Nanobody Design Against the Smg Homolog of Conchiformibius steedae

The target is the protein Smg homolog from the bacterium Conchiformibius steedae; the sequence shown may be one domain of it. The binder is a nanobody, a single antibody domain that meets its target mainly through three loops, CDR1, CDR2 and CDR3. Residues are numbered sequentially along each chain as shown.

Target sequence: MIDVMAFLIKHFHSIQVCPSGDDLGSVLENAGFSDREIGTMILFVQLLNDMPMMADFHAPQQALRIYCRDETETLPAAVRAMLHTWQQDGTLLPAQREFVIHALMHLPYDEITVETAKMLVVLALWAAQSEDGVAAADSEALLYGNGMMH

Starting nanobody sequence: QVKLEESGGGSVQAGGSLRLSCAASGHISSLSLMGWFRQVPGKEREGVARISTSDGSTWYADSVRDRFTISQDNAKNTVYLQMNSLKLEDTAIYYCTLTRGVYPRWPAIPEVWGQGTQVTVSS

Modelled complex:
Amino acid sequence: MIDVMAFLIKHFHSIQVCPSGDDLGSVLENAGFSDREIGTMILFVQLLNDMPMMADFHAPQQALRIYCRDETETLPAAVRAMLHTWQQDGTLLPAQREFVIHALMHLPYDEITVETAKMLVVLALWAAQSEDGVAAADSEALLYGNGMMH
Amino acid sequence: QVKLEESGGGSVQAGGSLRLSCAASGHISSLSLMGWFRQVPGKEREGVARISTSDGSTWYADSVRDRFTISQDNAKNTVYLQMNSLKLEDTAIYYCTLTRGVYPRWPAIPEVWGQGTQVTVSS
């Protein structure tokens, strides 16, 4: 899934210019992605388009996210720790965190990694930006993590 | 957890018809597809038909297009596969599936599989 998300962000500067429906499916099919990858990517775009309607959920930025049994059994501790850190430092809004968790829960266990979670965060930020897009440097800084010291 | 219960399989002569049913129990989330895969022993499972539980849009494999019709009864969480003009090559185990997805053409990972029902077409 990382390659499909990277392809989408590279070819479409914002979610507003991303093809919808069967057109997105055709673009991804022509790029050589599998039906499963295409269907999953279409699902993620739909979830991102629905996320602004979920903005009315009351979730304090600093609140601890309580994980249920299914989530703790599915999501590695490293992934949950990364999401907590980025939420606490303001990189990730609560609604965006919920998108990342929901998307990860739809992936095969072998794809539920820190690297996949990072790309889902980049995808959520890509979806939240204006039509003018986000600078590539901001996306790269997020992918490499702000916690790297020189 | 969602459970799928299949019915309607059996034996029929070529050119005949069968109707498969699949009832889902439990909560079906939005952005879900219900449908059918089939498997001939010794071969891989193949998609047959899918329907969106939200808008009723459909997809059919080319091998069954115009002969099979998928439909749903939302009040009963049940999907039906009407199989007409049956051929010898339609003989298989048919599995009901529940899958996440927006469009029936591109399903995500199947979440739930039925136990399978045998369809046998004879000359």

The structures and the binding effects described here all came from computation; none was measured in a laboratory.

The site on the target is mostly helical. Its nonpolar part includes I38, I42, L43 and L47, with the small residues G25 and G39 nearby. Three acids, D22, E29 and D35, give it negative charge. H106 and P108 lie at another edge, and G21, R36, T40 and Q46 complete the surroundings.

In the starting model, CDR3 of the nanobody did most of the work. Its W106 packed among the target's D22, G25, D35, I38 and I42, while its R105 formed a salt bridge with the target's E29. V102 lay against I42 and Q46, Y103 against G21 and I42, A108 against T40, and I109 against R36 and P108. R100 packed on H106 and hydrogen-bonded to it. From CDR1, L31 rested on L43 and Q46.

Each design below was compared with the working design, meaning the best one so far. A mutation was carried forward only if it improved on that design.

1. The mutation E111D shortened an acidic side chain near the end of the nanobody's CDR3. The design was expected to be a weaker binder than the starting one, which remained the working design. E111 had only grazed the target's H106, and with D111 the model was too uncertain to show any contact reliably. Aspartate keeps the negative charge but reaches less far, which may have cost that slight contact; so small a contact does not fully explain the result.

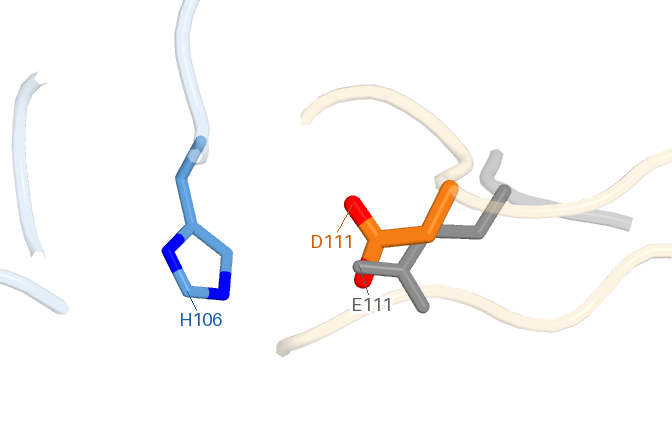
E111D in the nanobody's CDR3, with the old side chain in gray, the new one in orange and the target's H106 in blue. The close-ups each come from a single predicted structure, whose polar contacts are dashed; the text follows the consensus of the predictions, so the two can differ.

2. The mutation P110T replaced a proline in CDR3, one position before E111. Predicted affinity was much higher, and P110T was carried forward into the working design. Neither P110 nor T110 held a lasting contact with the target. The visible change was next door, where the nanobody's I109 gained packing on the target's H106 and lost it on R36. Threonine restrains the backbone less than proline does, so the loop may have settled differently, but the contacts alone do not account for so large a gain.

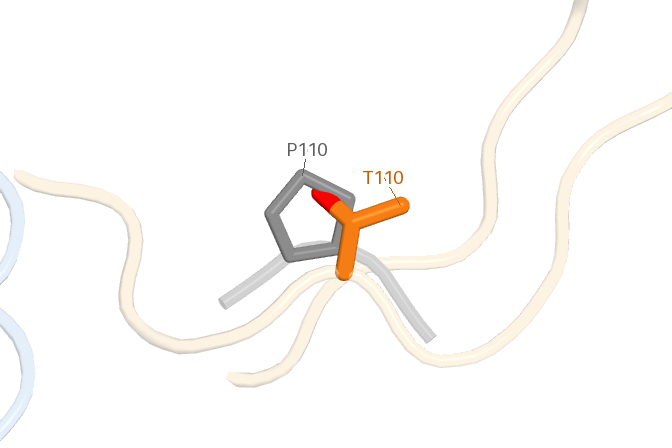
P110T in CDR3, where no target residue is close enough to be drawn.

3. The mutation T99S removed one methyl group from a residue at the start of the nanobody's CDR3. The design was predicted to bind about as well as the working design, which stayed unchanged. Residue 99 had no lasting contact with the target as threonine and none as serine. Both side chains are small and carry a hydroxyl group, so a neutral result is unsurprising at a position that does not touch the target.

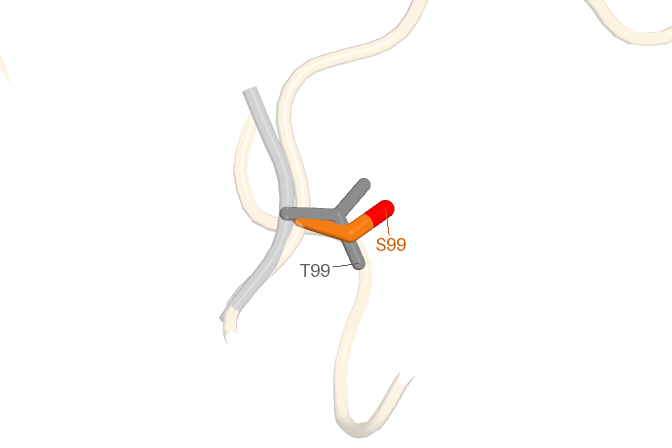
T99S in CDR3, where no target residue is close enough to be drawn.

4. The mutation S57R put a long, positively charged side chain in CDR2, a loop that had so far made no lasting contact with the target. The design outperformed the working design in silico, and S57R joined P110T in it. S57 had touched nothing steadily, whereas R57 came just within reach of the target's D22. The contact was light, but opposite charges attract, and that probably favored arginine beside this acid.

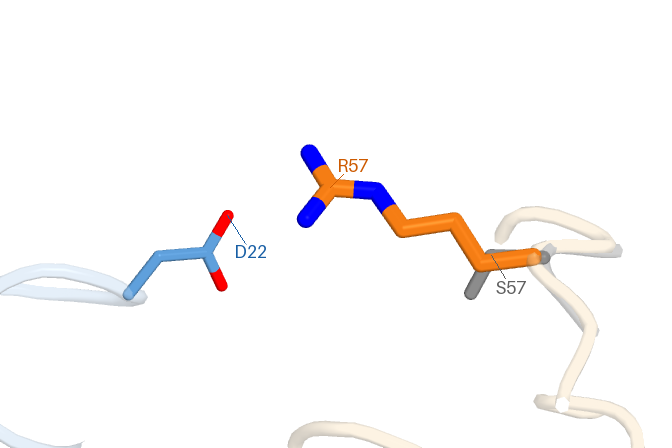
S57R in CDR2, with the target's D22.

5. The mutation E111D was tried again, now in the background of P110T and S57R. This time predicted affinity was essentially unchanged, and the working design kept E111. In this background E111 no longer held a lasting contact with H106, so the shorter aspartate had none to lose. Elsewhere, L31 of the nanobody gained packing on the target's L47, and W106 gained both packing and a hydrogen bond with E29. Those additions brought no predicted benefit, a reminder that a longer list of contacts need not mean a stronger binder.

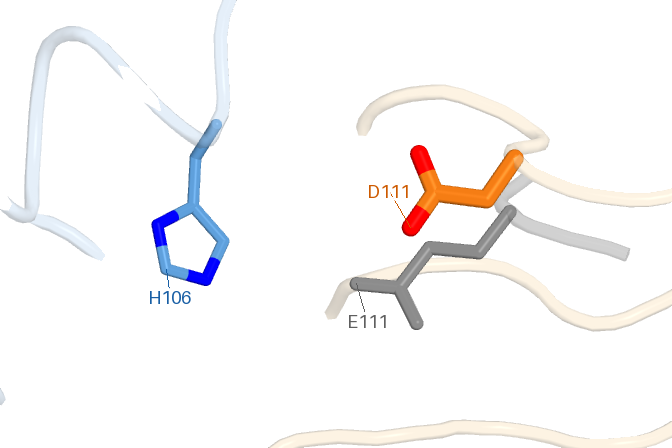
E111D in CDR3 of the later background, with the target's H106.

6. The mutation T99S was also repeated in the newer background. Again it made no real difference to predicted binding, and T99 was kept. Residue 99 still had no lasting contact with the target in either form. The nanobody's W106 again gained packing and a hydrogen bond with E29, and again without a predicted gain. Position 99 appears tolerant of this small change in both backgrounds.

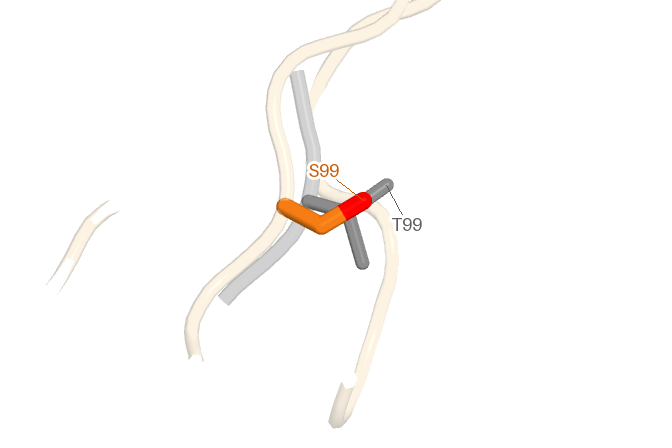
T99S in CDR3 of the later background, where no target residue is close enough to be drawn.

7. The mutation R105I exchanged a charged CDR3 side chain for a nonpolar one. It underperformed the working design in silico and was not kept. In the working design, R105 formed salt bridges with two target acids, E29 and D35. I105 made only a slight contact with D35 and none with E29. Isoleucine has no charge with which to answer these acids, the likeliest reason for the loss.

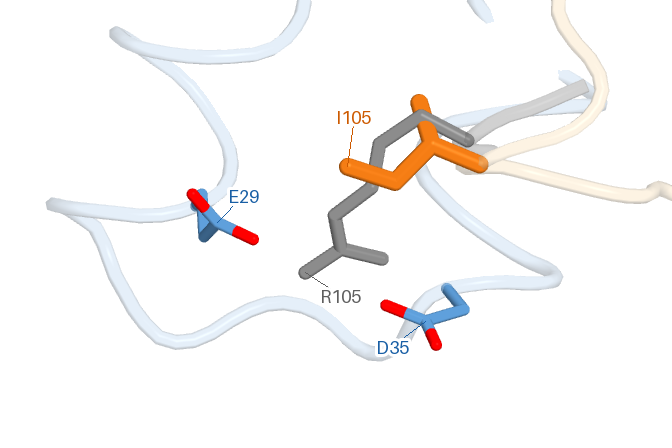
R105I in CDR3, with the target's E29 and D35.

8. The mutation R100T cut a long, charged side chain in CDR3 down to a short, polar one. Predicted affinity was lower, so the working design kept R100. R100 had both packed on the target's H106 and hydrogen-bonded to it; T100 kept some packing but lost the hydrogen bond. Two contacts elsewhere also disappeared, L31 with Q46 and the salt bridge between R105 and D35. Threonine's smaller size probably left H106 less well covered, though the other losses may have contributed.

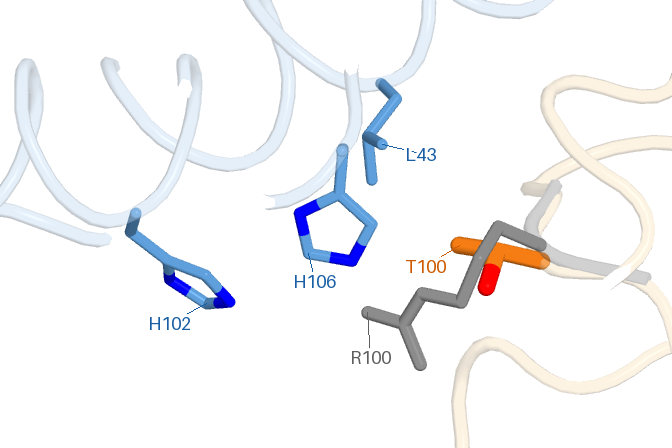
R100T in CDR3, with the target's L43, H102 and H106.

9. The mutation A108Q placed a longer, polar side chain where CDR3 had a very small one. The design was expected to be a far weaker binder, and A108 was retained. A108 had packed on the target's T40. With Q108 the model gave no dependable placement, so no new contacts can be read from it. The surroundings of A108 may have too little room for glutamine's added bulk.

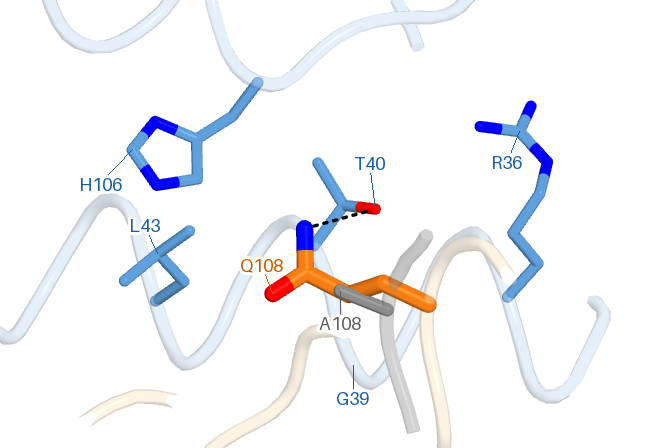
A108Q in CDR3, with the target's R36, G39, T40, L43 and H106.

10. The mutation V102P replaced one nonpolar CDR3 residue with another, but one whose ring constrains the backbone. It fell far behind the working design in predicted affinity, and V102 stayed. V102 had packed on the target's I42, L43 and Q46; P102 only skimmed the same three residues. L31 lost its packing on Q46, and although Y103 gained contact with D22, this did not rescue the design. Since both residues are nonpolar, the different shape and stiffness of proline are the more likely cause.

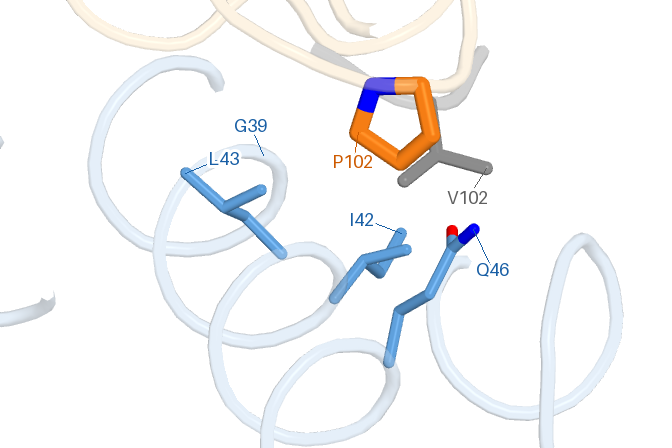
V102P in CDR3, with the target's G39, I42, L43 and Q46.

11. The mutation R105S returned to the arginine facing the two acids and substituted a short, uncharged side chain. Predicted affinity dropped sharply, and R105 was kept. Its salt bridges with the target's E29 and D35 had no counterpart in the new model, which was too uncertain to define an interface. Serine is polar, but it lacks both the positive charge and the length of arginine, and polarity alone was apparently not enough.

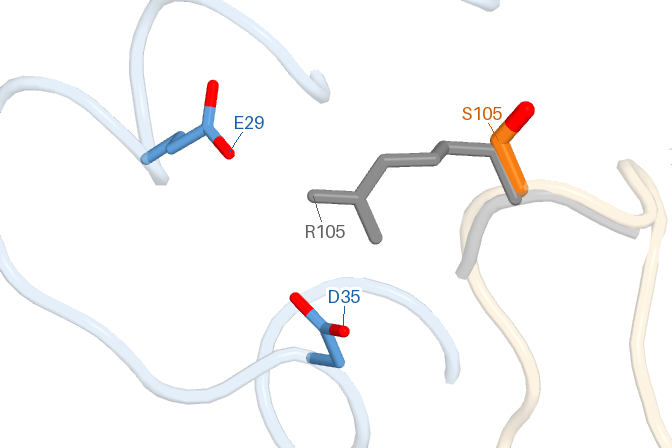
R105S in CDR3, with the target's E29 and D35.

12. The mutation R100Y replaced the arginine near H106 with a large aromatic residue. The design matched the working design in predicted binding, and R100 was left in place. Y100 lost the hydrogen bond to the target's H106 but still packed on it, while L31 gained packing on L47. Tyrosine's broad ring may make up for the missing hydrogen bond, something the smaller threonine at this position did not manage.

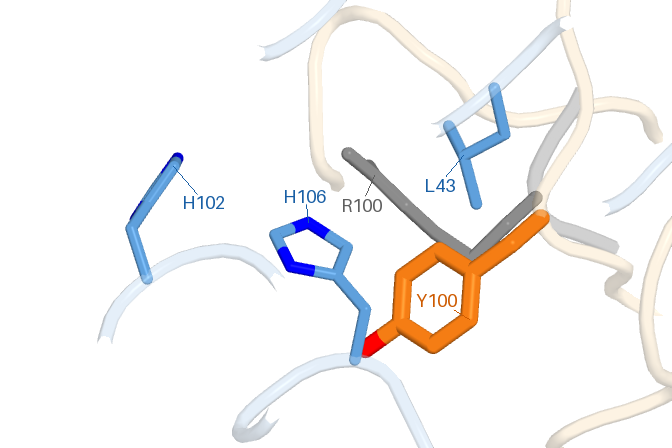
R100Y in CDR3, with the target's L43, H102 and H106.

13. The mutation P107F introduced a bulky aromatic side chain between W106 and A108 of CDR3. The design was expected to be a much weaker binder, and P107 was retained. P107 had made light contact with the target's D35, R36 and G39, whereas the model with F107 offered no reliable contacts. Phenylalanine is considerably larger than proline, so crowding in this close-fitting stretch is a plausible cause.

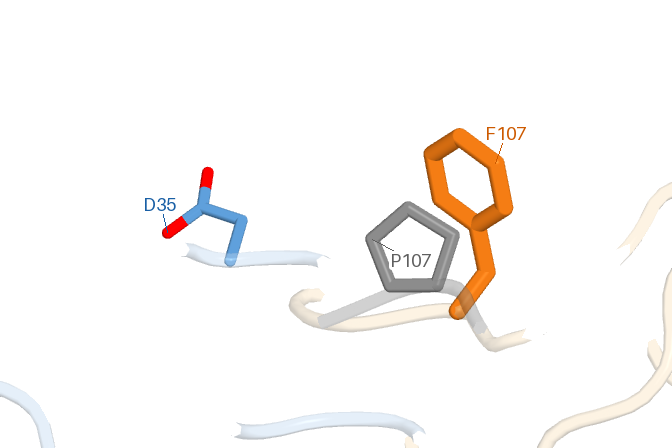
P107F in CDR3, with the target's D35.

14. The mutation R105L tested another nonpolar side chain at the position facing E29 and D35. It was predicted to bind far less well than the working design, which did not change. L105 lost both salt bridges and kept only a faint contact with the target's D35. Leucine is sizeable but uncharged, so bulk without positive charge again seems a poor answer to the two acids.

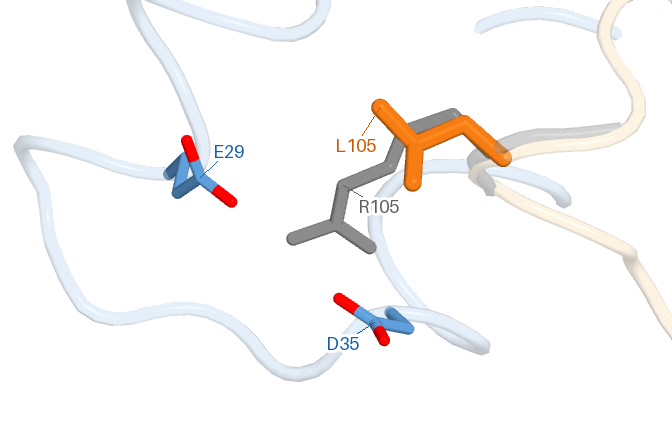
R105L in CDR3, with the target's E29 and D35.

15. The mutation R105G removed the side chain at that position altogether. The predicted loss was again large, and R105 remained in the working design. Nothing was left to pair with the target's E29 and D35, and the model no longer settled on a dependable interface. Glycine offers neither charge nor reach, and it can also loosen a loop, so the missing salt bridges may not be the whole explanation.

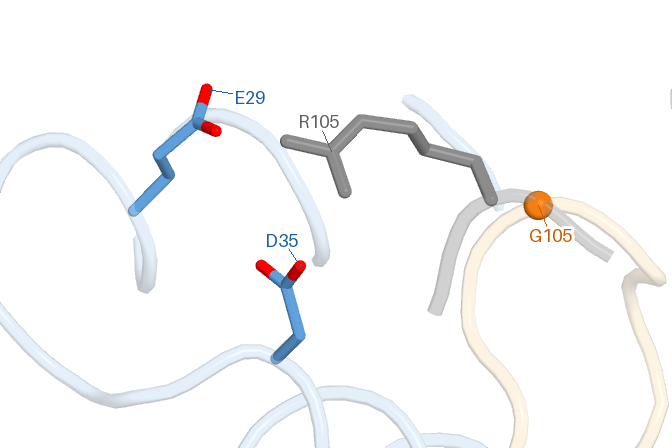
R105G in CDR3, with the target's E29 and D35.

16. The mutation Y103R exchanged an aromatic CDR3 side chain for a long, positively charged one. Predicted affinity was higher, and Y103R was carried forward alongside P110T and S57R. Y103 had packed on the target's G21 and I42. R103 kept the packing on G21, gave up I42 and formed a salt bridge with D22. The new pairing of opposite charges probably outweighed the lost nonpolar contact.

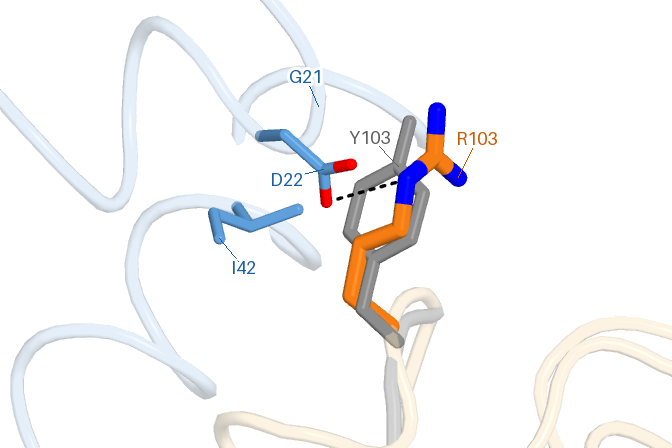
Y103R in CDR3, with the target's G21, D22 and I42.

17. The mutation W106T replaced the large aromatic residue at the center of the CDR3 contact with a small, polar one. The design was expected to be a far weaker binder, and W106 was kept. W106 had packed on the target's D22, G25, D35, I38 and I42, and no trustworthy contacts could be read for T106. Threonine is much too small to cover the same surface, which probably left a substantial part of the interface unfilled.

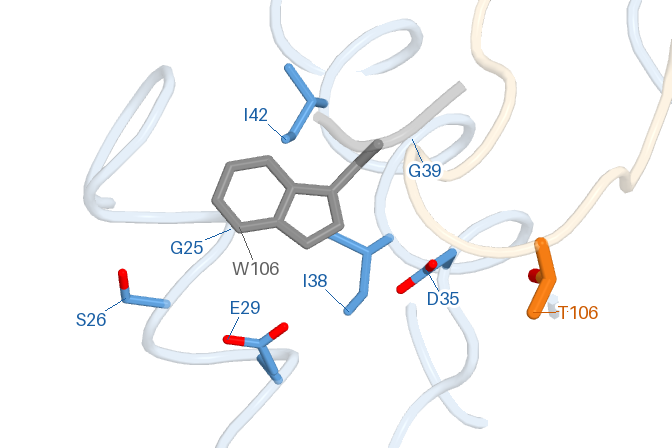
W106T in CDR3, laid onto the earlier design's pose, with the target's G25, S26, E29, D35, I38, G39 and I42.

The best design overall was therefore the one reached with Y103R, carrying P110T, S57R and Y103R together. It was predicted to bind far better than the starting nanobody, and its modelled interface was confident. In it, R57 and R103 both formed salt bridges with the target's D22, R105 paired with E29, and W106 kept its broad packing.

Final nanobody sequence: QVKLEESGGGSVQAGGSLRLSCAASGHISSLSLMGWFRQVPGKEREGVARISTSDGRTWYADSVRDRFTISQDNAKNTVYLQMNSLKLEDTAIYYCTLTRGVRPRWPAITEVWGQGTQVTVSS

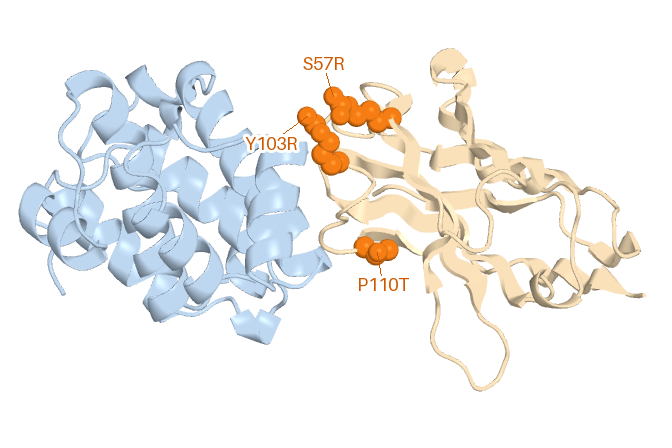
The whole final complex, with the target in pale blue, the nanobody in pale orange and the side chains that differ from the start as orange spheres.

What this target wants from a binder, as far as the predictions show, is a nonpolar center surrounded by positive charge. At the center, they favor a large aromatic residue at 106, with W106 covering G25, I38 and I42, and a compact nonpolar residue at 102 that is not proline. Around it, they favor arginine at 105 facing E29 and D35: isoleucine, leucine, serine and glycine all did worse there. Arginine at 57 and 103, both near D22, was also favored.

Beside H106, position 100 seems to need a side chain of some size, since arginine and tyrosine performed alike and threonine did worse. Bulk is best avoided at 107 and 108, where phenylalanine and glutamine, respectively, carried large predicted penalties. Threonine was strongly favored over proline at 110, though the contacts do not show why. Position 99 tolerated serine, and the effect of aspartate at 111 depended on the rest of the design, so neither is an obvious place to seek improvement.